Nanobody variants against a DUF2691 domain-containing protein

The target was a DUF2691 domain-containing protein from Paenibacillus: MRGISFEIPNEYGKWLPNILKPIDCKEYNWIIGAGEEYKLQDNDLVSLFPDDVDILKGKELLQFIDTTEPQYIIFADLKAFPLESNLLEIDSYEDFLISDCELILLIVDSVYTSLYCKDVETLNELYANASSLNVDSLTYITDDNNFSKKLKVR

The starting nanobody, numbered sequentially along its chain, was: EVQLVESGGGVVQPGGSLRLSCAASGFTFSDSIMYWYRQAAGIERELIASISSFGSATYVKSVKGRFTISRDNSENTMYLQMNSLRAEDTGLYYCAKFRLLRVGGLFFFSGGGYYWGQGTLVTVSS

Folding the sequences together gives this model.
Amino acid sequence: MRGISFEIPNEYGKWLPNILKPIDCKEYNWIIGAGEEYKLQDNDLVSLFPDDVDILKGKELLQFIDTTEPQYIIFADLKAFPLESNLLEIDSYEDFLISDCELILLIVDSVYTSLYCKDVETLNELYANASSLNVDSLTYITDDNNFSKKLKVR
Amino acid sequence: EVQLVESGGGVVQPGGSLRLSCAASGFTFSDSIMYWYRQAAGIERELIASISSFGSATYVKSVKGRFTISRDNSENTMYLQMNSLRAEDTGLYYCAKFRLLRVGGLFFFSGGGYYWGQGTLVTVSS
Repeated sequence: MRGISFEIPNEYGKWLPNILKPIDCKEYNWIIGAGEEYKLQDNDLVSLFPDDVDILKGKELLQFIDTTEPQYIIFADLKAFPLESNLLEIDSYEDFLISDCELILLIVDSVYTSLYCKDVETLNELYANASSLNVDSLTYITDDNNFSKKLKVR
Repeated sequence: EVQLVESGGGVVQPGGSLRLSCAASGFTFSDSIMYWYRQAAGIERELIASISSFGSATYVKSVKGRFTISRDNSENTMYLQMNSLRAEDTGLYYCAKFRLLRVGGLFFFSGGGYYWGQGTLVTVSS
């Protein structure tokens, strides 16, 4: 059991906090990959993250994503590392397995969402949470159903 | 090979209208989310609008209510109807598609961002 895959609607919404609801984000440091993420602030579409952000503490991540403004996410690449662990660039599932990284969230093409998680109980909670959202095509990612060439959006 | 060809740009007075087209080939258009971006001189490309495979549209504030994105899946063509044009709408307009490999109901990254067309120039001048 590697992860889950699903499709969010192509619309504004509170996507990152709703998808990550089962995760105590403050328990991790987060690598923020190159993305294209927006929020509606006073009817203007502005960047969700500051320019050139690459690493955030979980509290900082929540300050950017856990707000009242709807989001529009074309690309997102969020990787969670336990506190006091080695931060490492993750390109493949094999890299993920050997690293300290516990969770990867990828959104591409405004719709396609994947979550990889090493802890099976947490992965099942992420599945149940996604099932409660208005998503399509929710399924588990397994060793048997396909391998991603890369675990990054760009 | 994926190809995107924009057309329909031109010179128009403020308040005028233009309709842009994006002819697509080399992929399953009916399954793809499509985007319009524009680029004014000296500025990075900016998102204008997106359209899902089902025809659901999303717009940025500056064009909402004036521009309409649409698609014709039988002709592999996306459109941008631009009304009430303003001087600040001047720029090079690109259609775009994300590079995605989809297998068995799952998606996979093959690398490398968007496919872009060459752009079509819109000039709004009095």

All structures and binding outcomes here came from computation, and none was measured.

After T58L in CDR2, the binder was predicted to bind far more tightly. The threonine had hydrogen-bonded to the backbone of target N10 and rested against Y12 and Y72. Leucine gave up that bond, kept both tyrosines and reached target E11, so a larger nonpolar group probably suited this aromatic patch better. This became the working design.

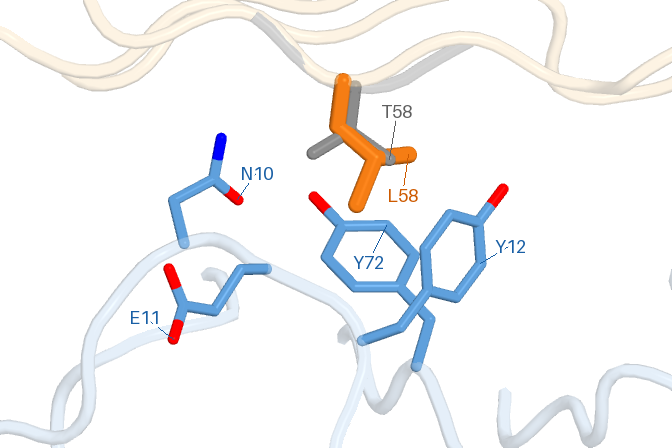
T58L beside target N10, E11, Y12 and Y72, with the old side chain gray, the new one orange and target residues blue. These views use one predicted model apiece and draw its polar contacts as dashes; the description keeps to bonds found in a majority of the models.

With L106K in CDR3, predicted binding went down. Leucine had lain against target N145, whereas lysine only grazed S5 and T139, and binder F108 lost target N146. The flexible, charged side chain apparently found no partner to make up for this.

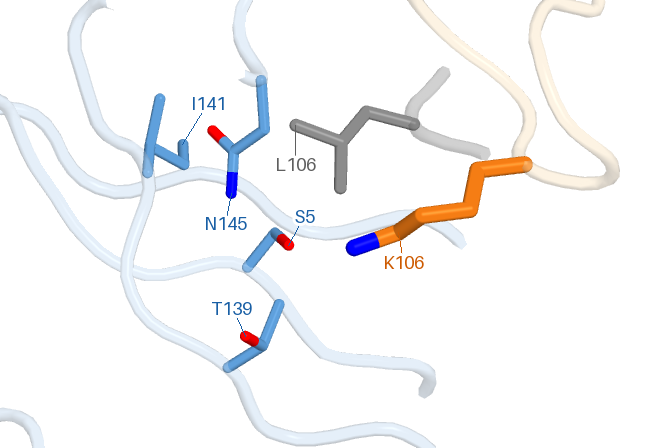
L106K with target S5, T139, I141 and N145.

The model estimated that S50P/L100Y greatly diminished binding. Binder S50 had hydrogen-bonded to target N10 and Y72, while L100 in CDR3 covered target V108, D109 and Y112. No reliable binding geometry emerged. Proline cannot make the serine's bonds, but its effect could not be separated from the tyrosine's.

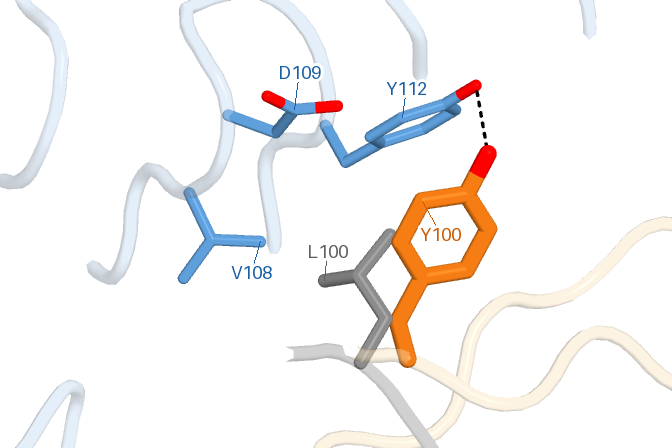
L100Y with target V108, D109 and Y112.

Bearing L100W, the binder was expected to hold the target with about the same strength. Tryptophan kept the leucine's partners and added a hydrogen bond to target D109. The site seemed to have room for a large ring without rewarding it, and the working design kept leucine.

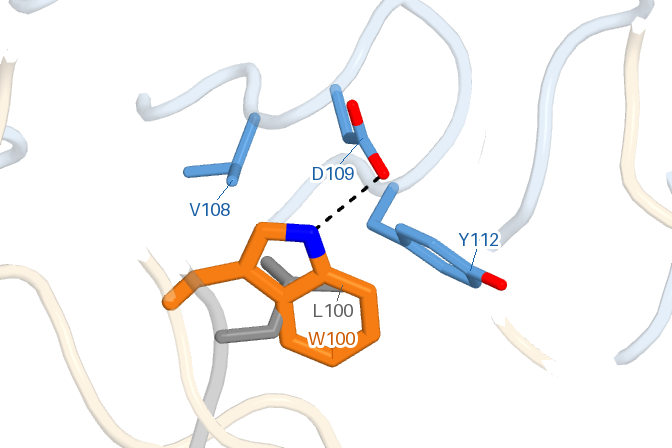
L100W with target V108, D109 and Y112.

Against the working design, S50Y/I51N in CDR2 lost heavily on predicted binding. The binder shifted, and Y50 met target E36 and I74 and hydrogen-bonded to Y38, in place of the serine's bonds to N10 and Y72. Binder I51 had only brushed target N10, and N51 found no lasting partner. Bulk at position 50 was the likelier cause, though it was not isolated.

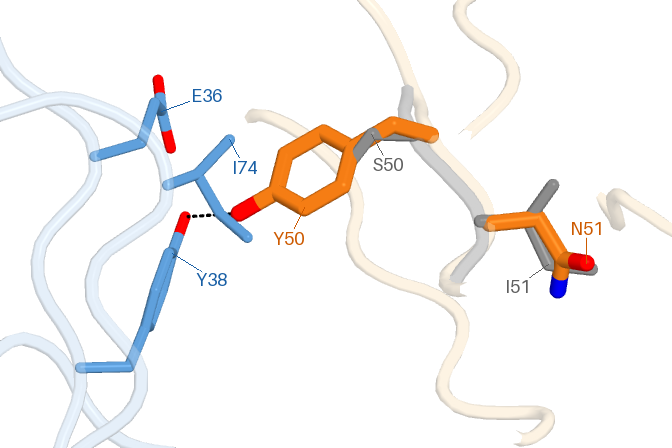
S50Y/I51N with target E36, Y38 and I74, the old binder laid onto the new pose.

With L100E in place, the modelled binder fell far short of the working design. A nonpolar contact with target V108, D109 and Y112 gave way to a carboxylate close to that of D109. Since tryptophan had been tolerated, repulsion and lost packing were more plausible explanations than size.

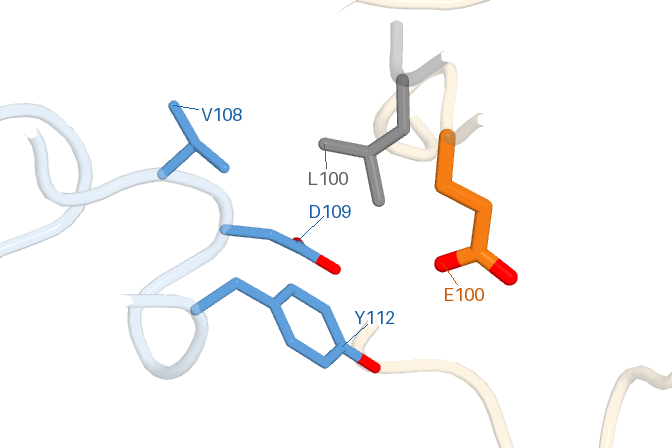
L100E with target V108, D109 and Y112.

After Y35V in CDR1, the binder was predicted to bind far more loosely. The tyrosine had set its ring against target I74 and hydrogen-bonded to S110 and to both the backbone and side chain of D109. Valine has neither the reach nor the hydroxyl for this, and the binder could no longer be placed with confidence.

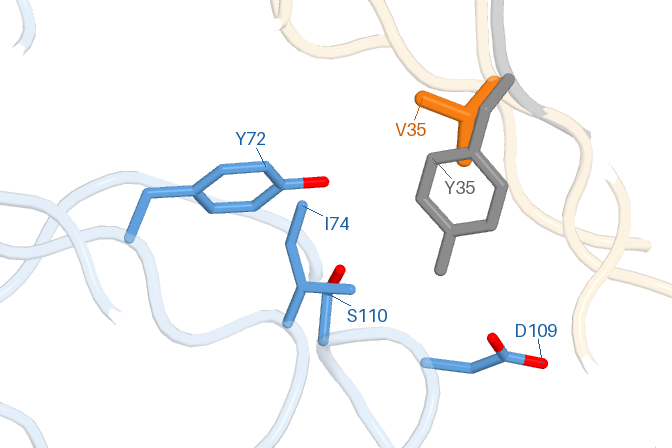
Y35V with target Y72, I74, D109 and S110.

With Y59W/Y114F, computed binding stayed about where it was. In CDR2, the backbone hydrogen bond from Y59 to target Y12 gave way to a glancing contact. In CDR3, F114 kept target F75 but lost I74 and the hydrogen bond to E36. Either those bonds mattered little or new contacts, such as binder L47 with target Y38, offset them. Neither replacement was kept.

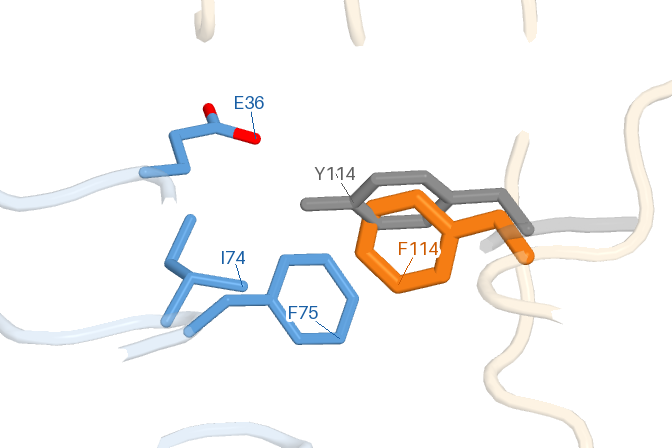
Y114F with target E36, I74 and F75.

By the model's estimate, F107A/F108D in CDR3 weakened binding. A107 still touched target Y112, though with a much smaller side chain, and D108 traded the phenylalanine's contact with target N146 for a hydrogen bond to S148. That bond probably did not repay the loss of two aromatic surfaces.

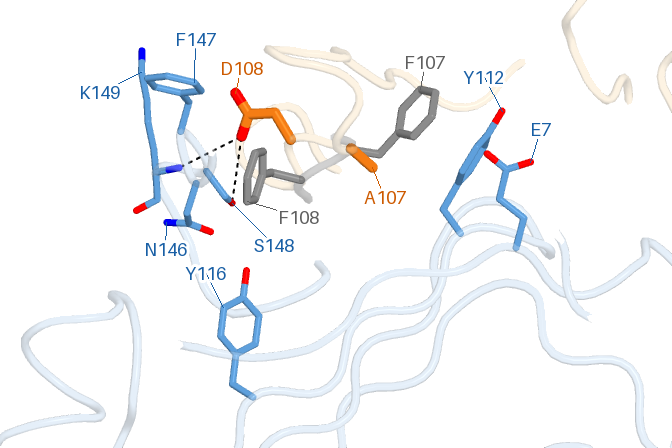
F107A/F108D with target residues including Y112, N146, S148 and K149.

Carrying Y35N/Y114W, the binder was expected to hold the target much less strongly. There was no dependable complex from which to read new contacts. Asparagine was presumably too short to replace the tyrosine's bonds to target D109 and S110, although tryptophan at the site facing E36 and F75 may also have contributed.

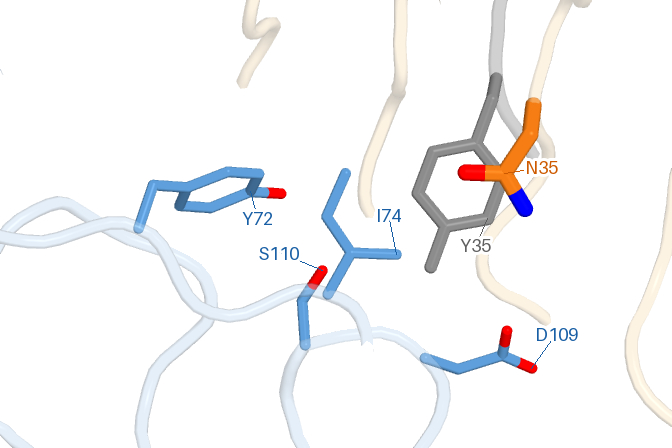
Y35N with target Y72, I74, D109 and S110.

Set against the working design, Y35D/F107L was predicted to lose by a wide margin. Again the binder found no convincing placement. Aspartate would remove the ring from target I74 and bring a negative charge toward D109. Any cost of changing binder F107, which had lain against target Y112, could not be judged separately.

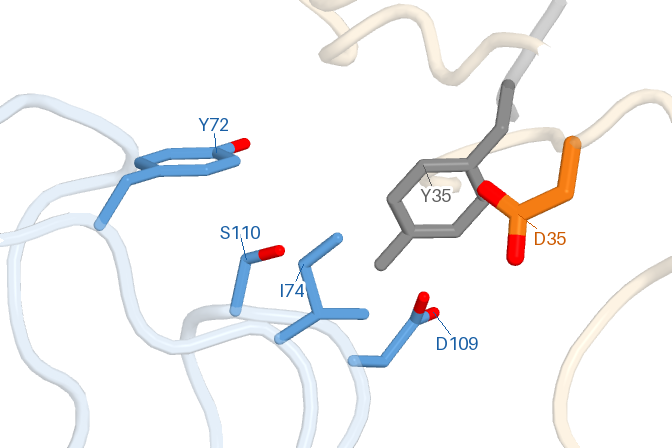
Y35D with target Y72, I74, D109 and S110.

With L58T/L100V in place, the modelled binder underperformed the working design. T58 kept target Y12 and Y72 but lost E11, and V100 kept target D109 and Y112 but lost V108. Both shorter side chains covered less of the target, and undoing T58L may have been enough to explain the decline.

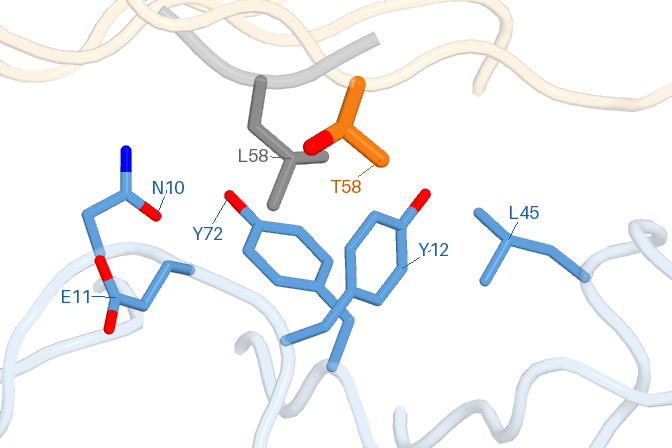
L58T with target N10, E11, Y12, L45 and Y72.

After L100D/F107V, predicted binding was far looser. V107 still reached target Y112, but D100 made no persistent contact where leucine had covered target V108, D109 and Y112. This echoed L100E and suggested that an acid was unwelcome near D109, though the smaller residue at 107 may have added to the loss.

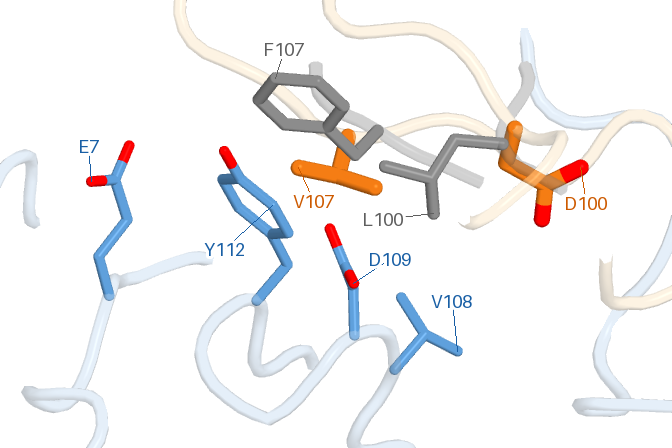
L100D/F107V with target E7, V108, D109 and Y112.

With S50I, computed binding dropped sharply. Isoleucine could not supply the serine's hydrogen bonds to target N10 and Y72, and no trustworthy complex was obtained. As a lone replacement, it showed that position 50 was sensitive in itself, probably because the site suited a small polar group.

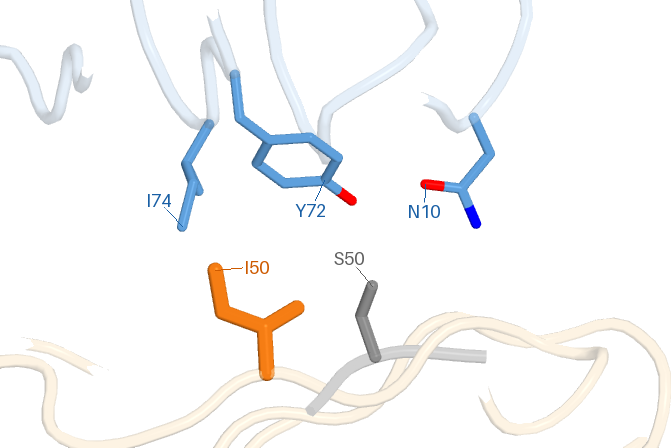
S50I with target N10, Y72 and I74.

The model estimated that S52T/Y114R boosted binding. In CDR2, T52 settled against target N10, which serine had only skimmed. R114 gave up the tyrosine's contacts with target I74 and F75 but formed a salt bridge with E36, while binder F98 picked up I74. Either replacement could have supplied the gain, and both entered the working design.

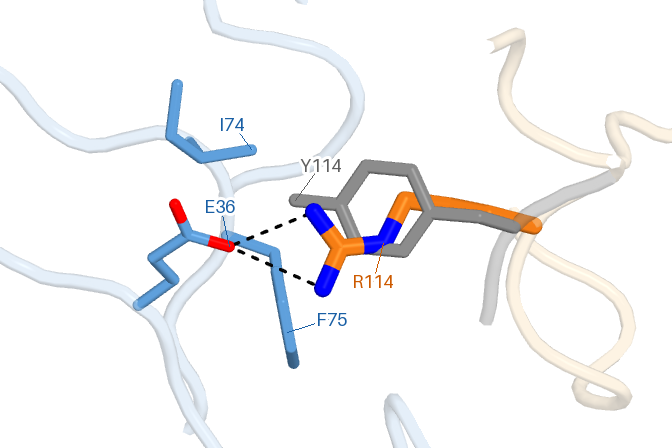
Y114R with target E36, I74 and F75.

Bearing S50H/S56L, the binder was predicted to bind much less strongly. Both serines had hydrogen-bonded to target N10, S56 through its backbone. The binder now sat differently, with H50 against target E36 and I74 and L56 against target L45, and binder Y35 lost its bond to target S110. The resemblance to the S50Y design pointed toward crowding at position 50, without clearing L56.

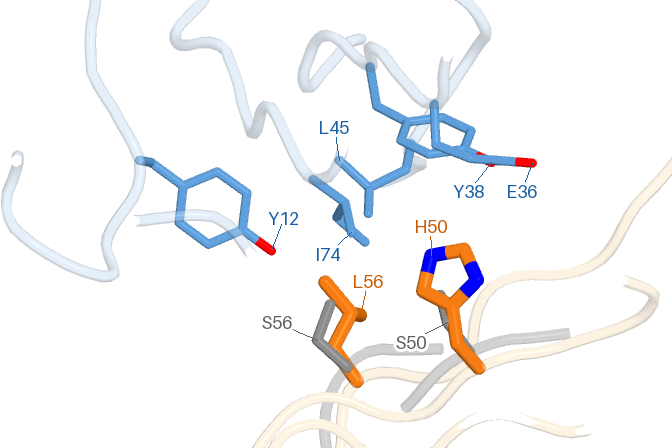
S50H/S56L with target Y12, E36, Y38, L45 and I74, the old binder laid onto the new pose.

Against the working design, Y35F lost by a large margin in predicted binding. The ring stayed on target I74 and touched D109, but the hydrogen bonds to D109 and S110 disappeared. Because only the hydroxyl had been removed, this was the cleanest evidence that those bonds mattered.

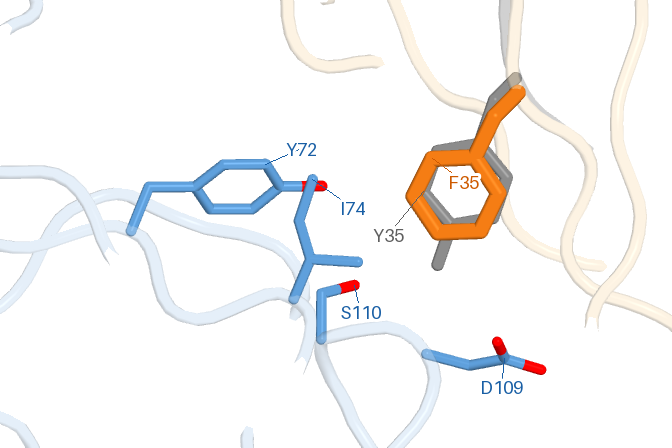
Y35F with target Y72, I74, D109 and S110.

With F98T/R114Y in place, the binder was predicted to outbind the working design. In CDR3, T98 let go of target I74 but kept F75 and D109 and added a hydrogen bond to D109. The restored Y114 exchanged the salt bridge for a hydrogen bond to target E36 and lay against E36 and F75. The new bond and the returning ring may have complemented each other, and both replacements were kept.

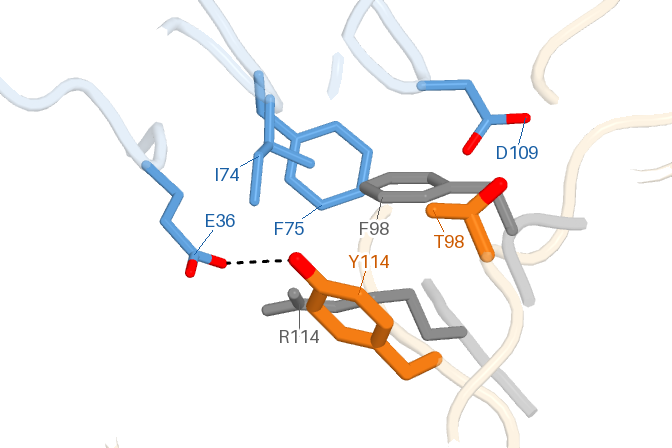
F98T/R114Y with target E36, I74, F75 and D109.

That design was the best overall, differing from the start by S52T/T58L/F98T, with a confidently modelled interface and far better predicted binding. Its sequence was: EVQLVESGGGVVQPGGSLRLSCAASGFTFSDSIMYWYRQAAGIERELIASITSFGSALYVKSVKGRFTISRDNSENTMYLQMNSLRAEDTGLYYCAKTRLLRVGGLFFFSGGGYYWGQGTLVTVSS

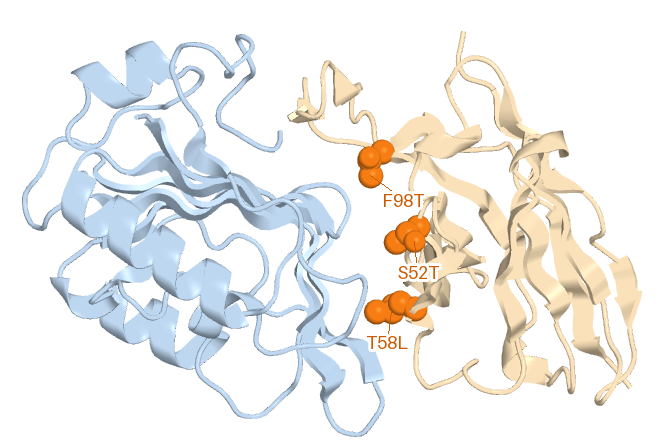
The whole final complex, with the target pale blue, the binder pale orange and the side chains that differ from the start as orange spheres.

Taken together, the predictions favored two closely fitted polar anchors on the binder: tyrosine at 35, with its hydroxyl at target D109 and S110, and serine at 50, bonded to target N10 and Y72. Around them they favored nonpolar cover, with leucine at 58 against target Y12 and Y72, leucine or tryptophan at 100 over target V108 and Y112, and a hydrophobic stretch at 106 to 108. Threonines at 52 and 98 suited target N10 and D109 respectively, though each was tested only in a pair. Binder position 114, near target E36 and F75, was more permissive, accepting tyrosine, phenylalanine or arginine in the combinations tried. The predictions argued against losing the hydroxyl at 35, adding bulk at 50, placing an acid near target D109, and trading the hydrophobic side chains at 106 to 108 for small or charged ones.